The target is S-adenosylmethionine tRNA ribosyltransferase from Alphaproteobacteria, or possibly one domain of it. The site on it combines a positively charged helix near the N terminus, a second helical stretch carrying both charges, and a nearby proline-containing loop. The binder is an antibody Fv, made of a VH and a VL chain. All structures and binding effects described here come from computation, not measurement.

Target sequence: MTEAKDLRGQLRAEILALTAARGPGKSICPSEAARAVRPEDWNRFMTETRRVAVQMAEAGEIEILRKGKPIAPDEVRGVIRLRRPVTGL

Starting Fv: VH: QITLKESGPTLVKPTQTLTLTCTVSGFSLTRNNVNWIRQPPGKALEWLGVILVKGLTAYNAAFMSRLTITKDNSKNQVVLTMNNMDPVDTATYYCARTAPNSLSSRFDYWGQGTLVTVSS VL: DIQMTQSPSSLSASVGDRVTITCKASQDIRLDVAWYQQKPGKAPKLLIYQASKLETGVPDRFSGSGYGTDFTFTISSLQPEDIATYFCQQTYYKPFTFGQGTKLEIK

A model of the two together, with the target as the first chain:
Amino acid sequence: MTEAKDLRGQLRAEILALTAARGPGKSICPSEAARAVRPEDWNRFMTETRRVAVQMAEAGEIEILRKGKPIAPDEVRGVIRLRRPVTGL
Amino acid sequence: QITLKESGPTLVKPTQTLTLTCTVSGFSLTRNNVNWIRQPPGKALEWLGVILVKGLTAYNAAFMSRLTITKDNSKNQVVLTMNNMDPVDTATYYCARTAPNSLSSRFDYWGQGTLVTVSS
Amino acid sequence: DIQMTQSPSSLSASVGDRVTITCKASQDIRLDVAWYQQKPGKAPKLLIYQASKLETGVPDRFSGSGYGTDFTFTISSLQPEDIATYFCQQTYYKPFTFGQGTKLEIK
Repeated sequence: MTEAKDLRGQLRAEILALTAARGPGKSICPSEAARAVRPEDWNRFMTETRRVAVQMAEAGEIEILRKGKPIAPDEVRGVIRLRRPVTGL
Repeated sequence: QITLKESGPTLVKPTQTLTLTCTVSGFSLTRNNVNWIRQPPGKALEWLGVILVKGLTAYNAAFMSRLTITKDNSKNQVVLTMNNMDPVDTATYYCARTAPNSLSSRFDYWGQGTLVTVSS
Repeated sequence: DIQMTQSPSSLSASVGDRVTITCKASQDIRLDVAWYQQKPGKAPKLLIYQASKLETGVPDRFSGSGYGTDFTFTISSLQPEDIATYFCQQTYYKPFTFGQGTKLEIK
């Protein structure tokens, strides 16, 4: 199995696990998922981690935040955070 | 059993606005993203845009100024509106579903397509 | 935008032949390529995604490979029903872009 195929699936699984563990209304940094999957060279994979996060947000699996506000997946720039989707009103 | 079907006018005049409706069945618009893609005769497919499960959109920059995609989740309809049509916009227009739970933006189900001719 | 350059533009082969079509991306797209079959007057049908994964219900004579910029689509043993145009799509960044297609004829 190529490293790239395995990495994207692992990153998605880790983002789901970390956002679930952090709990409702709280967020993670994308680097937390990258560090969990690749502790020794995680910063080399931050572009892929952010792309996985965009794909997950487009599917409704997570929300992407910038400066505490949800943003559209196409508007992802700069420092972002990830969280579970806000349920209900 | 999953289907998508495009409907709307097949002939428009230059400068007119095109409105196409994609009616979906066998899946929910609250859980699936829907794309619009067109194919000019004898040419490559061109991705126009997507409407996401939460209702946000993303557009191809080449069409962004005259393209709007909306949806009605309860009616299972996704609507493409393209302003200021020109003869170069003559194409077969498709709606297509993004495969669910995917880490890629592949299109697993397509409508049959509708040919729109833009002519004086 | 990422350009997808497909070759050949057309080819003719006999039933049972191995057929190979290539796609080249204008930048690194990892494994983010899909392959489609389109028969005349019909909508495209997805065959391969993530460069090498076979879509459900697609015969295993279809396969794909590649990473980075160079991608290959293969039909291991051409069948009469495989007459179609085949094209690649990059799924890496919007706008998602397509190859111009390869028209496959038998005989």

Positions are numbered sequentially along each chain, not by an antibody scheme. In the starting model, VL faces the target's basic residues K5, R8 and R51, while the second CDR loop of VH lies against target E58 and A72 to D74. VH L103, in the third CDR loop, reaches target R8, R12 and Q55. Each step is compared with the parent sequence, meaning the best design up to that point.

The first step changes D to L at VL position 32, and the predicted loss is large. In the parent sequence, this aspartate forms salt bridges with target R8 and R51. Leucine is similar in size but cannot balance their charge, which probably explains why the variant has no reliably modelled complex.

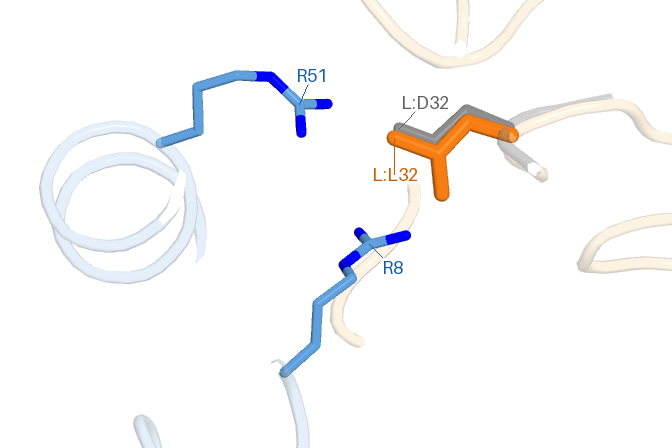
D to L at VL position 32, laid onto the parent's pose, with the old side chain in gray, the new one in orange, and target R8 and R51 in blue. Here and below, any dashes link polar atoms that lie close in one sampled model; some don't hold up in repeat predictions, and the text doesn't count them.

Next door, L to D at VL position 31 is predicted to be tolerated, with no real change. Leucine rests against target K5, whereas aspartate forms a salt bridge with target R8. The new charge pair seems only to compensate for the packing given up, and the parent sequence keeps leucine.

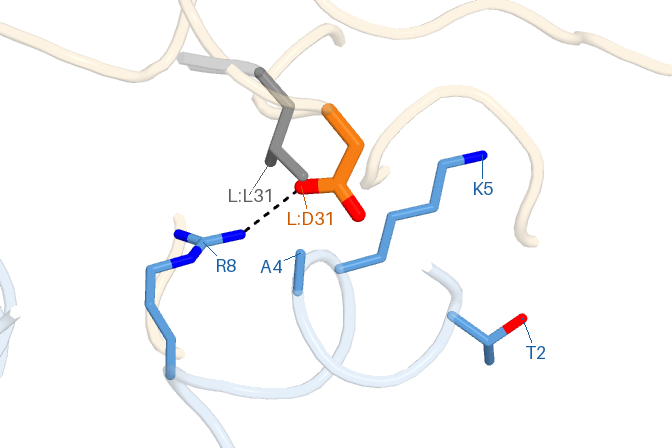
L to D at VL position 31, beside target T2, A4, K5 and R8.

L to K at VH position 52 is predicted to be severely damaging. The leucine sits against target E58 and P73, and with lysine the Fv cannot be placed with confidence. A nearby glutamate might seem to invite a positive charge, but this position probably depends on nonpolar contact with the proline ring and the glutamate's carbon atoms.

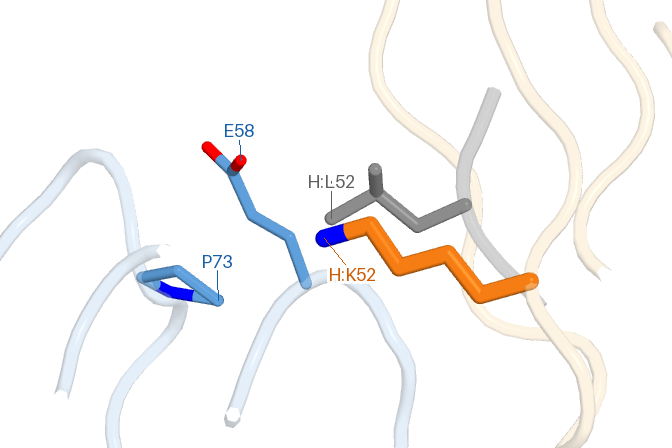
L to K at VH position 52, with target E58 and P73.

L to F at VL position 31 brings a predicted gain. Where leucine meets only target K5, phenylalanine spreads across M1, A4, K5 and R8, and VL Q50 picks up a backbone hydrogen bond with target K5. The broad ring plausibly covers more of the helix, including the hydrocarbon stems of its basic side chains. This variant becomes the parent sequence.

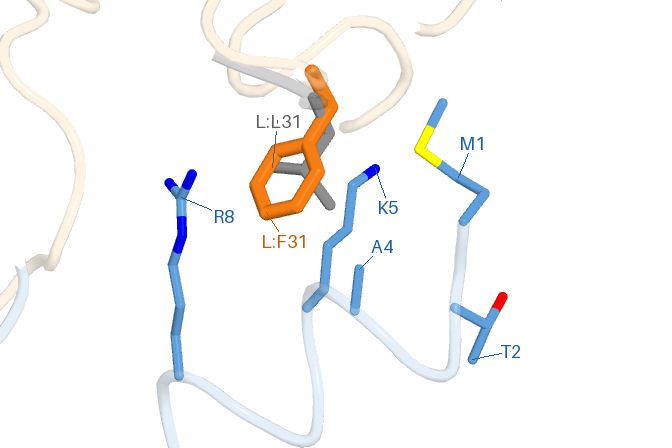
L to F at VL position 31, among target M1, T2, A4, K5 and R8.

A large predicted loss follows from V to K at VH position 53. Valine only grazes target E58, A59 and G60, yet the lysine variant yields no dependable binding arrangement. Such light contacts do not explain the result, although a long charged side chain may be hard to accommodate here.

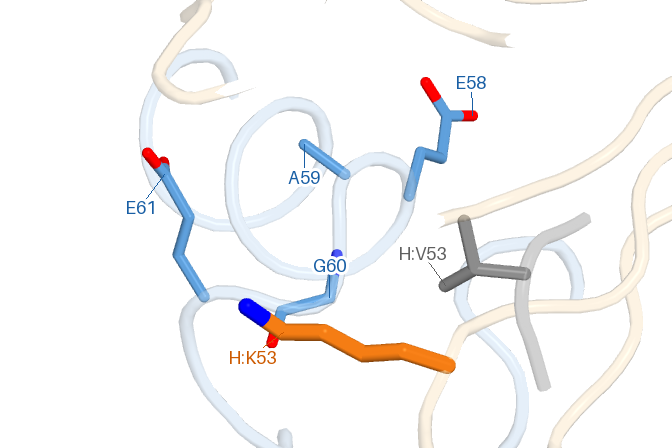
V to K at VH position 53, near target E58, A59, G60 and E61.

In the same loop, L to Y at VH position 56 is predicted to be advantageous. Leucine contacts target A72, while tyrosine lies along I71, A72 and P73. Packing between VH A58 and target D74, seen in the starting model, also returns. Aromatic rings often sit well against proline and exposed backbone, which may be the benefit here. The tyrosine is carried forward.

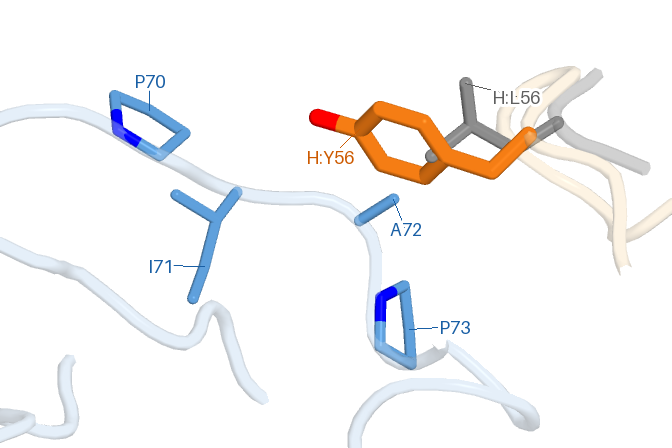
L to Y at VH position 56, alongside target P70, I71, A72 and P73.

T to L at VH position 30 makes essentially no predicted difference. Neither residue keeps a lasting contact with the target, so the extra hydrophobic surface appears to go unused. VH Y56 loses its contact with target I71 in this model, without evident cost. Threonine stays.

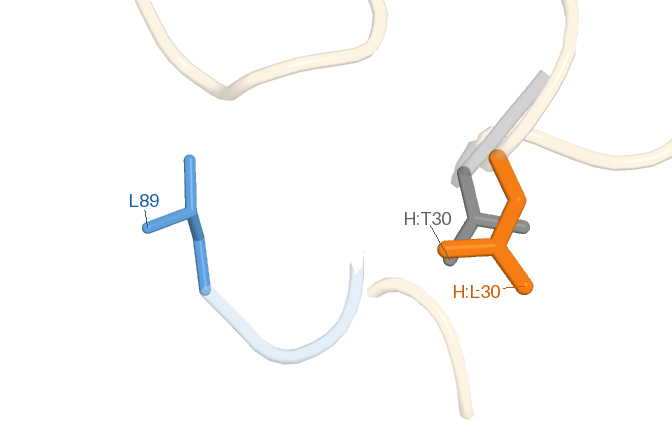
T to L at VH position 30, shown with target L89.

With L to F at VH position 52, the prediction is a heavy loss. Phenylalanine still meets target E58 but gives up the contact that leucine makes with P73. Both side chains are hydrophobic, so shape is the likely problem: a rigid, flat ring may not fit where a smaller branched side chain does.

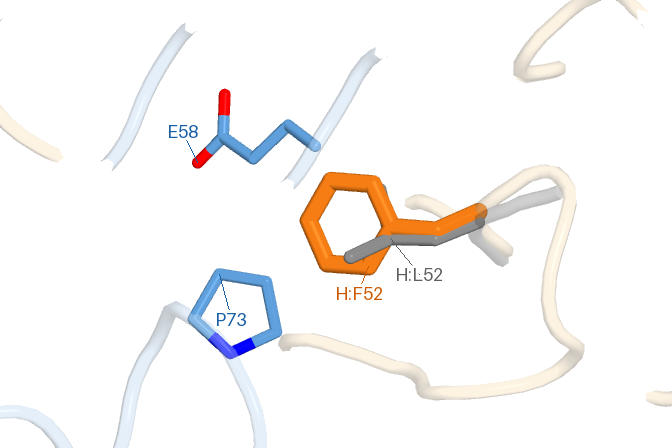
L to F at VH position 52, next to target E58 and P73.

Y to M at VH position 56 is predicted to be damaging. The tyrosine's contact with target I71, A72 and P73 shrinks to A72 alone, just as with the original leucine. That both aliphatic residues fall short suggests that this target loop prefers the breadth of a ring.

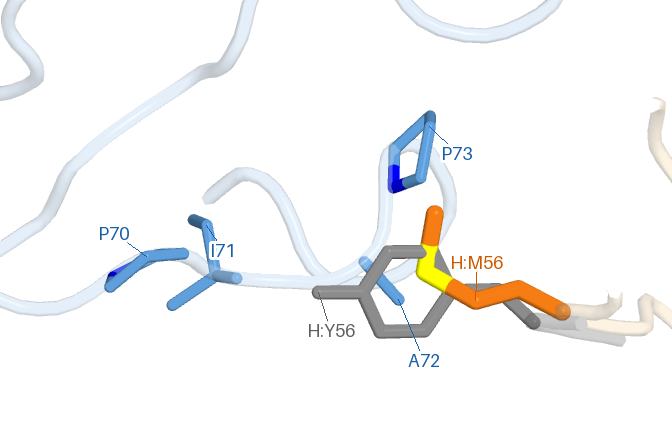
Y to M at VH position 56, with the target loop from P70 to P73.

The step from L to N at VH position 52 gives a large predicted loss. Leucine's packing against target E58 and P73 is reduced to glancing contact with A57, E58 and P73. Asparagine branches much as leucine does, but is polar. Taken with lysine and phenylalanine, it suggests that this position needs both a nonpolar surface and a particular size.

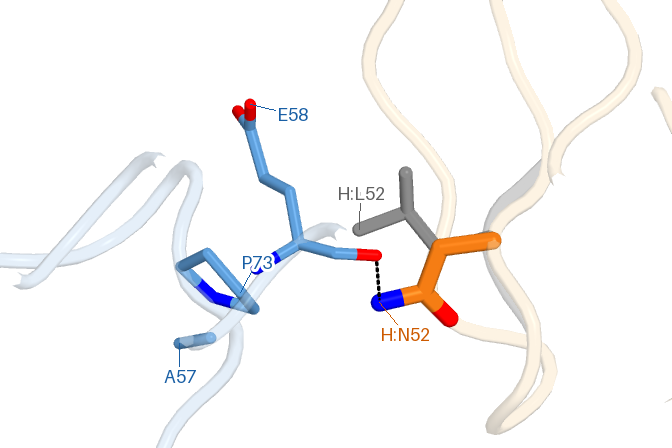
L to N at VH position 52, near target A57, E58 and P73.

D to Q at VL position 32 is predicted to be strongly damaging. The salt bridges to target R8 and R51 disappear, glutamine merely brushes R8, and VL Q50 loses its backbone hydrogen bond with target K5. New contacts do not make up for this: VL R30 and Y92 engage target E48, and VL Y93 leans on target R51. Since polar glutamine and nonpolar leucine both fare badly, the negative charge is probably what matters.

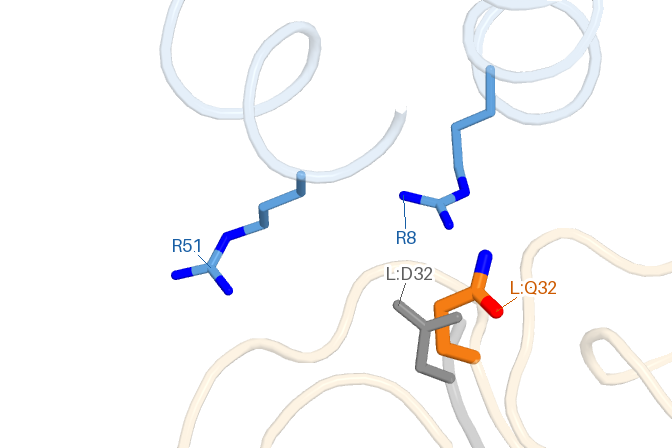
D to Q at VL position 32, with target R8 and R51.

K to R at VH position 54 is tolerated in the prediction, ranking level with the parent sequence. Lysine forms a salt bridge with target E63, and arginine keeps it while adding some packing on the same residue. Either positive group appears to serve, and lysine is retained.

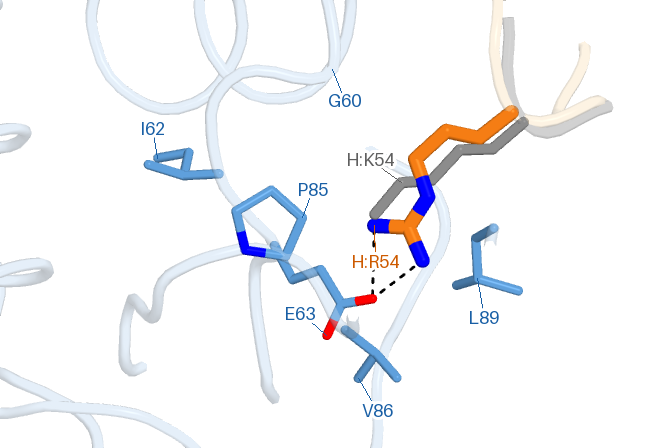
K to R at VH position 54, with target E63 and surrounding residues including G60, I62 and P85.

K to E at VL position 94 produces a steep predicted loss. The parent's lysine pairs with target E58, whereas the glutamate variant has no trustworthy modelled orientation. Reversing the charge would turn attraction into repulsion, close to where VH N33 and L52 also meet the target.

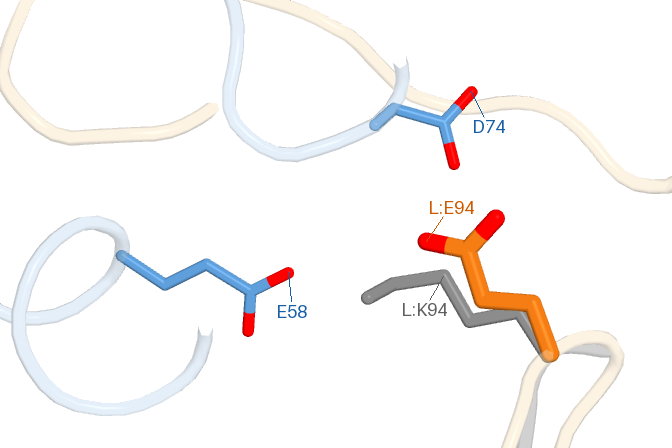
K to E at VL position 94, laid onto the parent's pose, with target E58 and D74.

Q to D at VL position 50 is predicted to be neutral. Both residues make a backbone hydrogen bond with target K5, and the aspartate adds no salt bridge. Placing an acid near a basic patch seems to achieve little unless the charged groups actually meet. The parent sequence is unchanged.

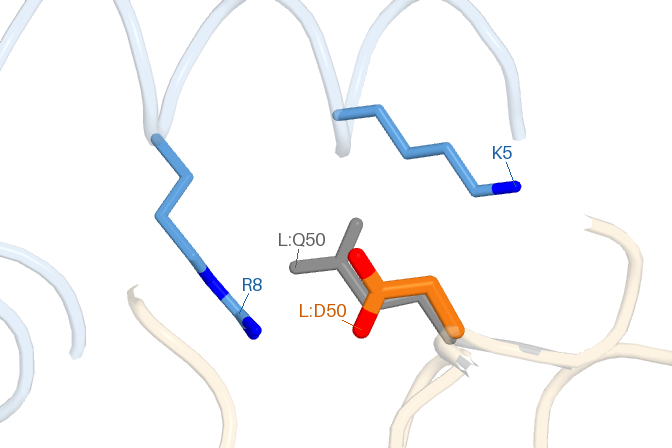
Q to D at VL position 50, beside target K5 and R8.

The next step combines L to H at VH position 103 with F to Y at VL position 31, and the pair is predicted to be highly damaging. In the parent sequence, VH L103 lies against target R8, R12 and Q55, with a backbone hydrogen bond to Q55, while VL F31 covers target M1, A4, K5 and R8. The variant's placement is too uncertain to read contacts from. Both mutations add polarity at packing positions, which may be the cause, but neither can be blamed individually.

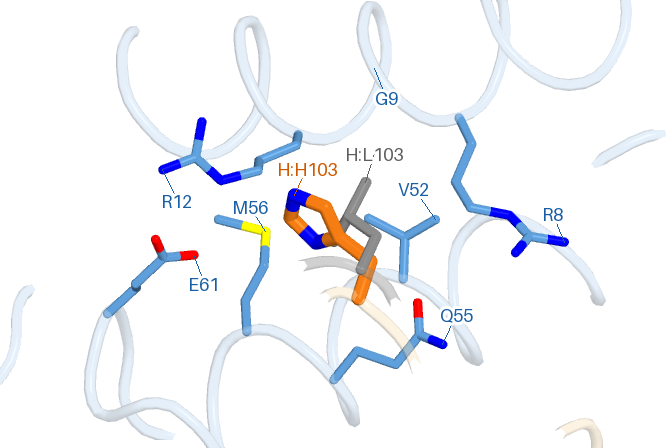
L to H at VH position 103, laid onto the parent's pose, with target residues including R8, R12 and Q55.

Together, S to N at VL position 52 and K to D at VL position 53 yield a predicted gain. Asparagine preserves the serine's hydrogen bond to target K5 and adds packing against target M1, as does VL A51. At position 53, a lysine that scarcely reaches target K5 gives way to an aspartate that forms a salt bridge with it. Better charge matching and closer packing could each contribute, and this step does not separate them. Both mutations enter the parent sequence.

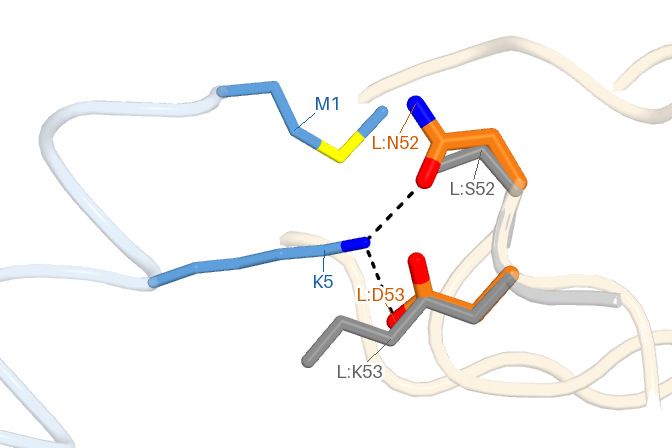
S to N at VL position 52 and K to D at VL position 53, with target M1 and K5.

N to H at VH position 33 comes out as a predicted loss. Asparagine hydrogen bonds to the backbone of target E58, whereas histidine only rests against that residue. VH V53 gains contact with target A59, but VH L52 comes away from target P73 and VH K54 loses its salt bridge to target E63. The bulkier ring may shift the neighboring loop as well as removing a well-placed bond.

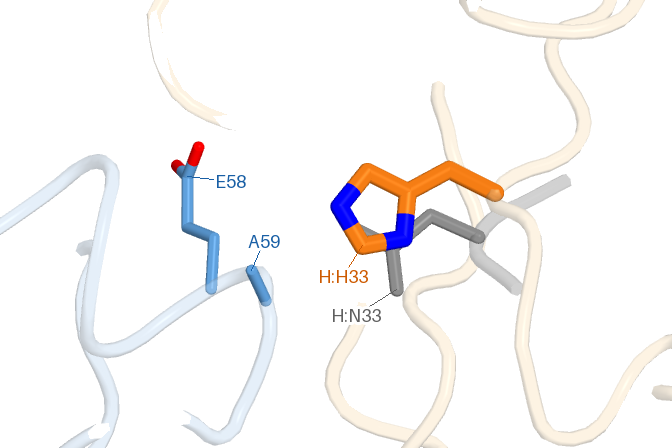
N to H at VH position 33, next to target E58 and A59.

A to L at VL position 51 is predicted to be tolerated, without benefit. Alanine already touches target M1, and leucine reaches nothing further. The added bulk appears to be surplus, so alanine remains.

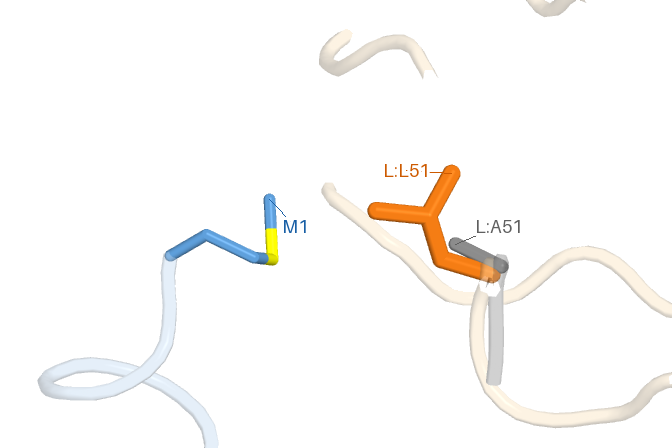
A to L at VL position 51, with target M1.

The best design overall carries L to Y at VH position 56, together with L to F at position 31, S to N at position 52 and K to D at position 53 of VL. Its predicted gain over the starting Fv is large, and its interface is modelled with confidence.

Final Fv: VH: QITLKESGPTLVKPTQTLTLTCTVSGFSLTRNNVNWIRQPPGKALEWLGVILVKGYTAYNAAFMSRLTITKDNSKNQVVLTMNNMDPVDTATYYCARTAPNSLSSRFDYWGQGTLVTVSS VL: DIQMTQSPSSLSASVGDRVTITCKASQDIRFDVAWYQQKPGKAPKLLIYQANDLETGVPDRFSGSGYGTDFTFTISSLQPEDIATYFCQQTYYKPFTFGQGTKLEIK

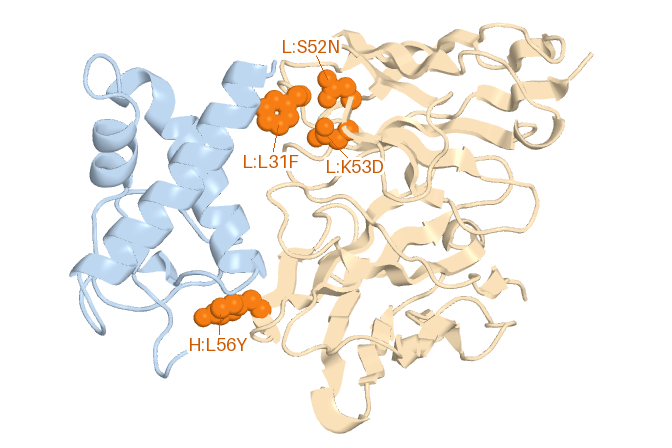
The whole final complex, with the target in pale blue, the Fv in pale orange and the side chains that differ from the start as orange spheres.

Against this target, the predictions favor charges that meet a specific partner. These are an aspartate at VL 32 for target R8 and R51, a lysine at VL 94 for target E58, and lysine or arginine at VH 54 for target E63. Around target M1 and K5, they favor VL N52 and D53 as a pair. They also favor aromatic rings where there is a broad surface to cover, with phenylalanine at VL 31 on the N-terminal helix and tyrosine at VH 56 along target I71 to P73.

Near target E58, fit seems to count for more than bulk. The preferred residues are leucine at VH 52, valine at VH 53 and a hydrogen-bonding asparagine at VH 33. Leucine at VH 103 is also worth keeping, though it is replaced only alongside another mutation. The changes to avoid, on these predictions, are neutralizing VL 32, reversing the charge at VL 94, putting lysine at VH 52 or 53, and making VH 52 polar or aromatic. Extra bulk or charge that finds no new partner, as at VH 30, VL 50 and VL 51, is expected to add little to binding.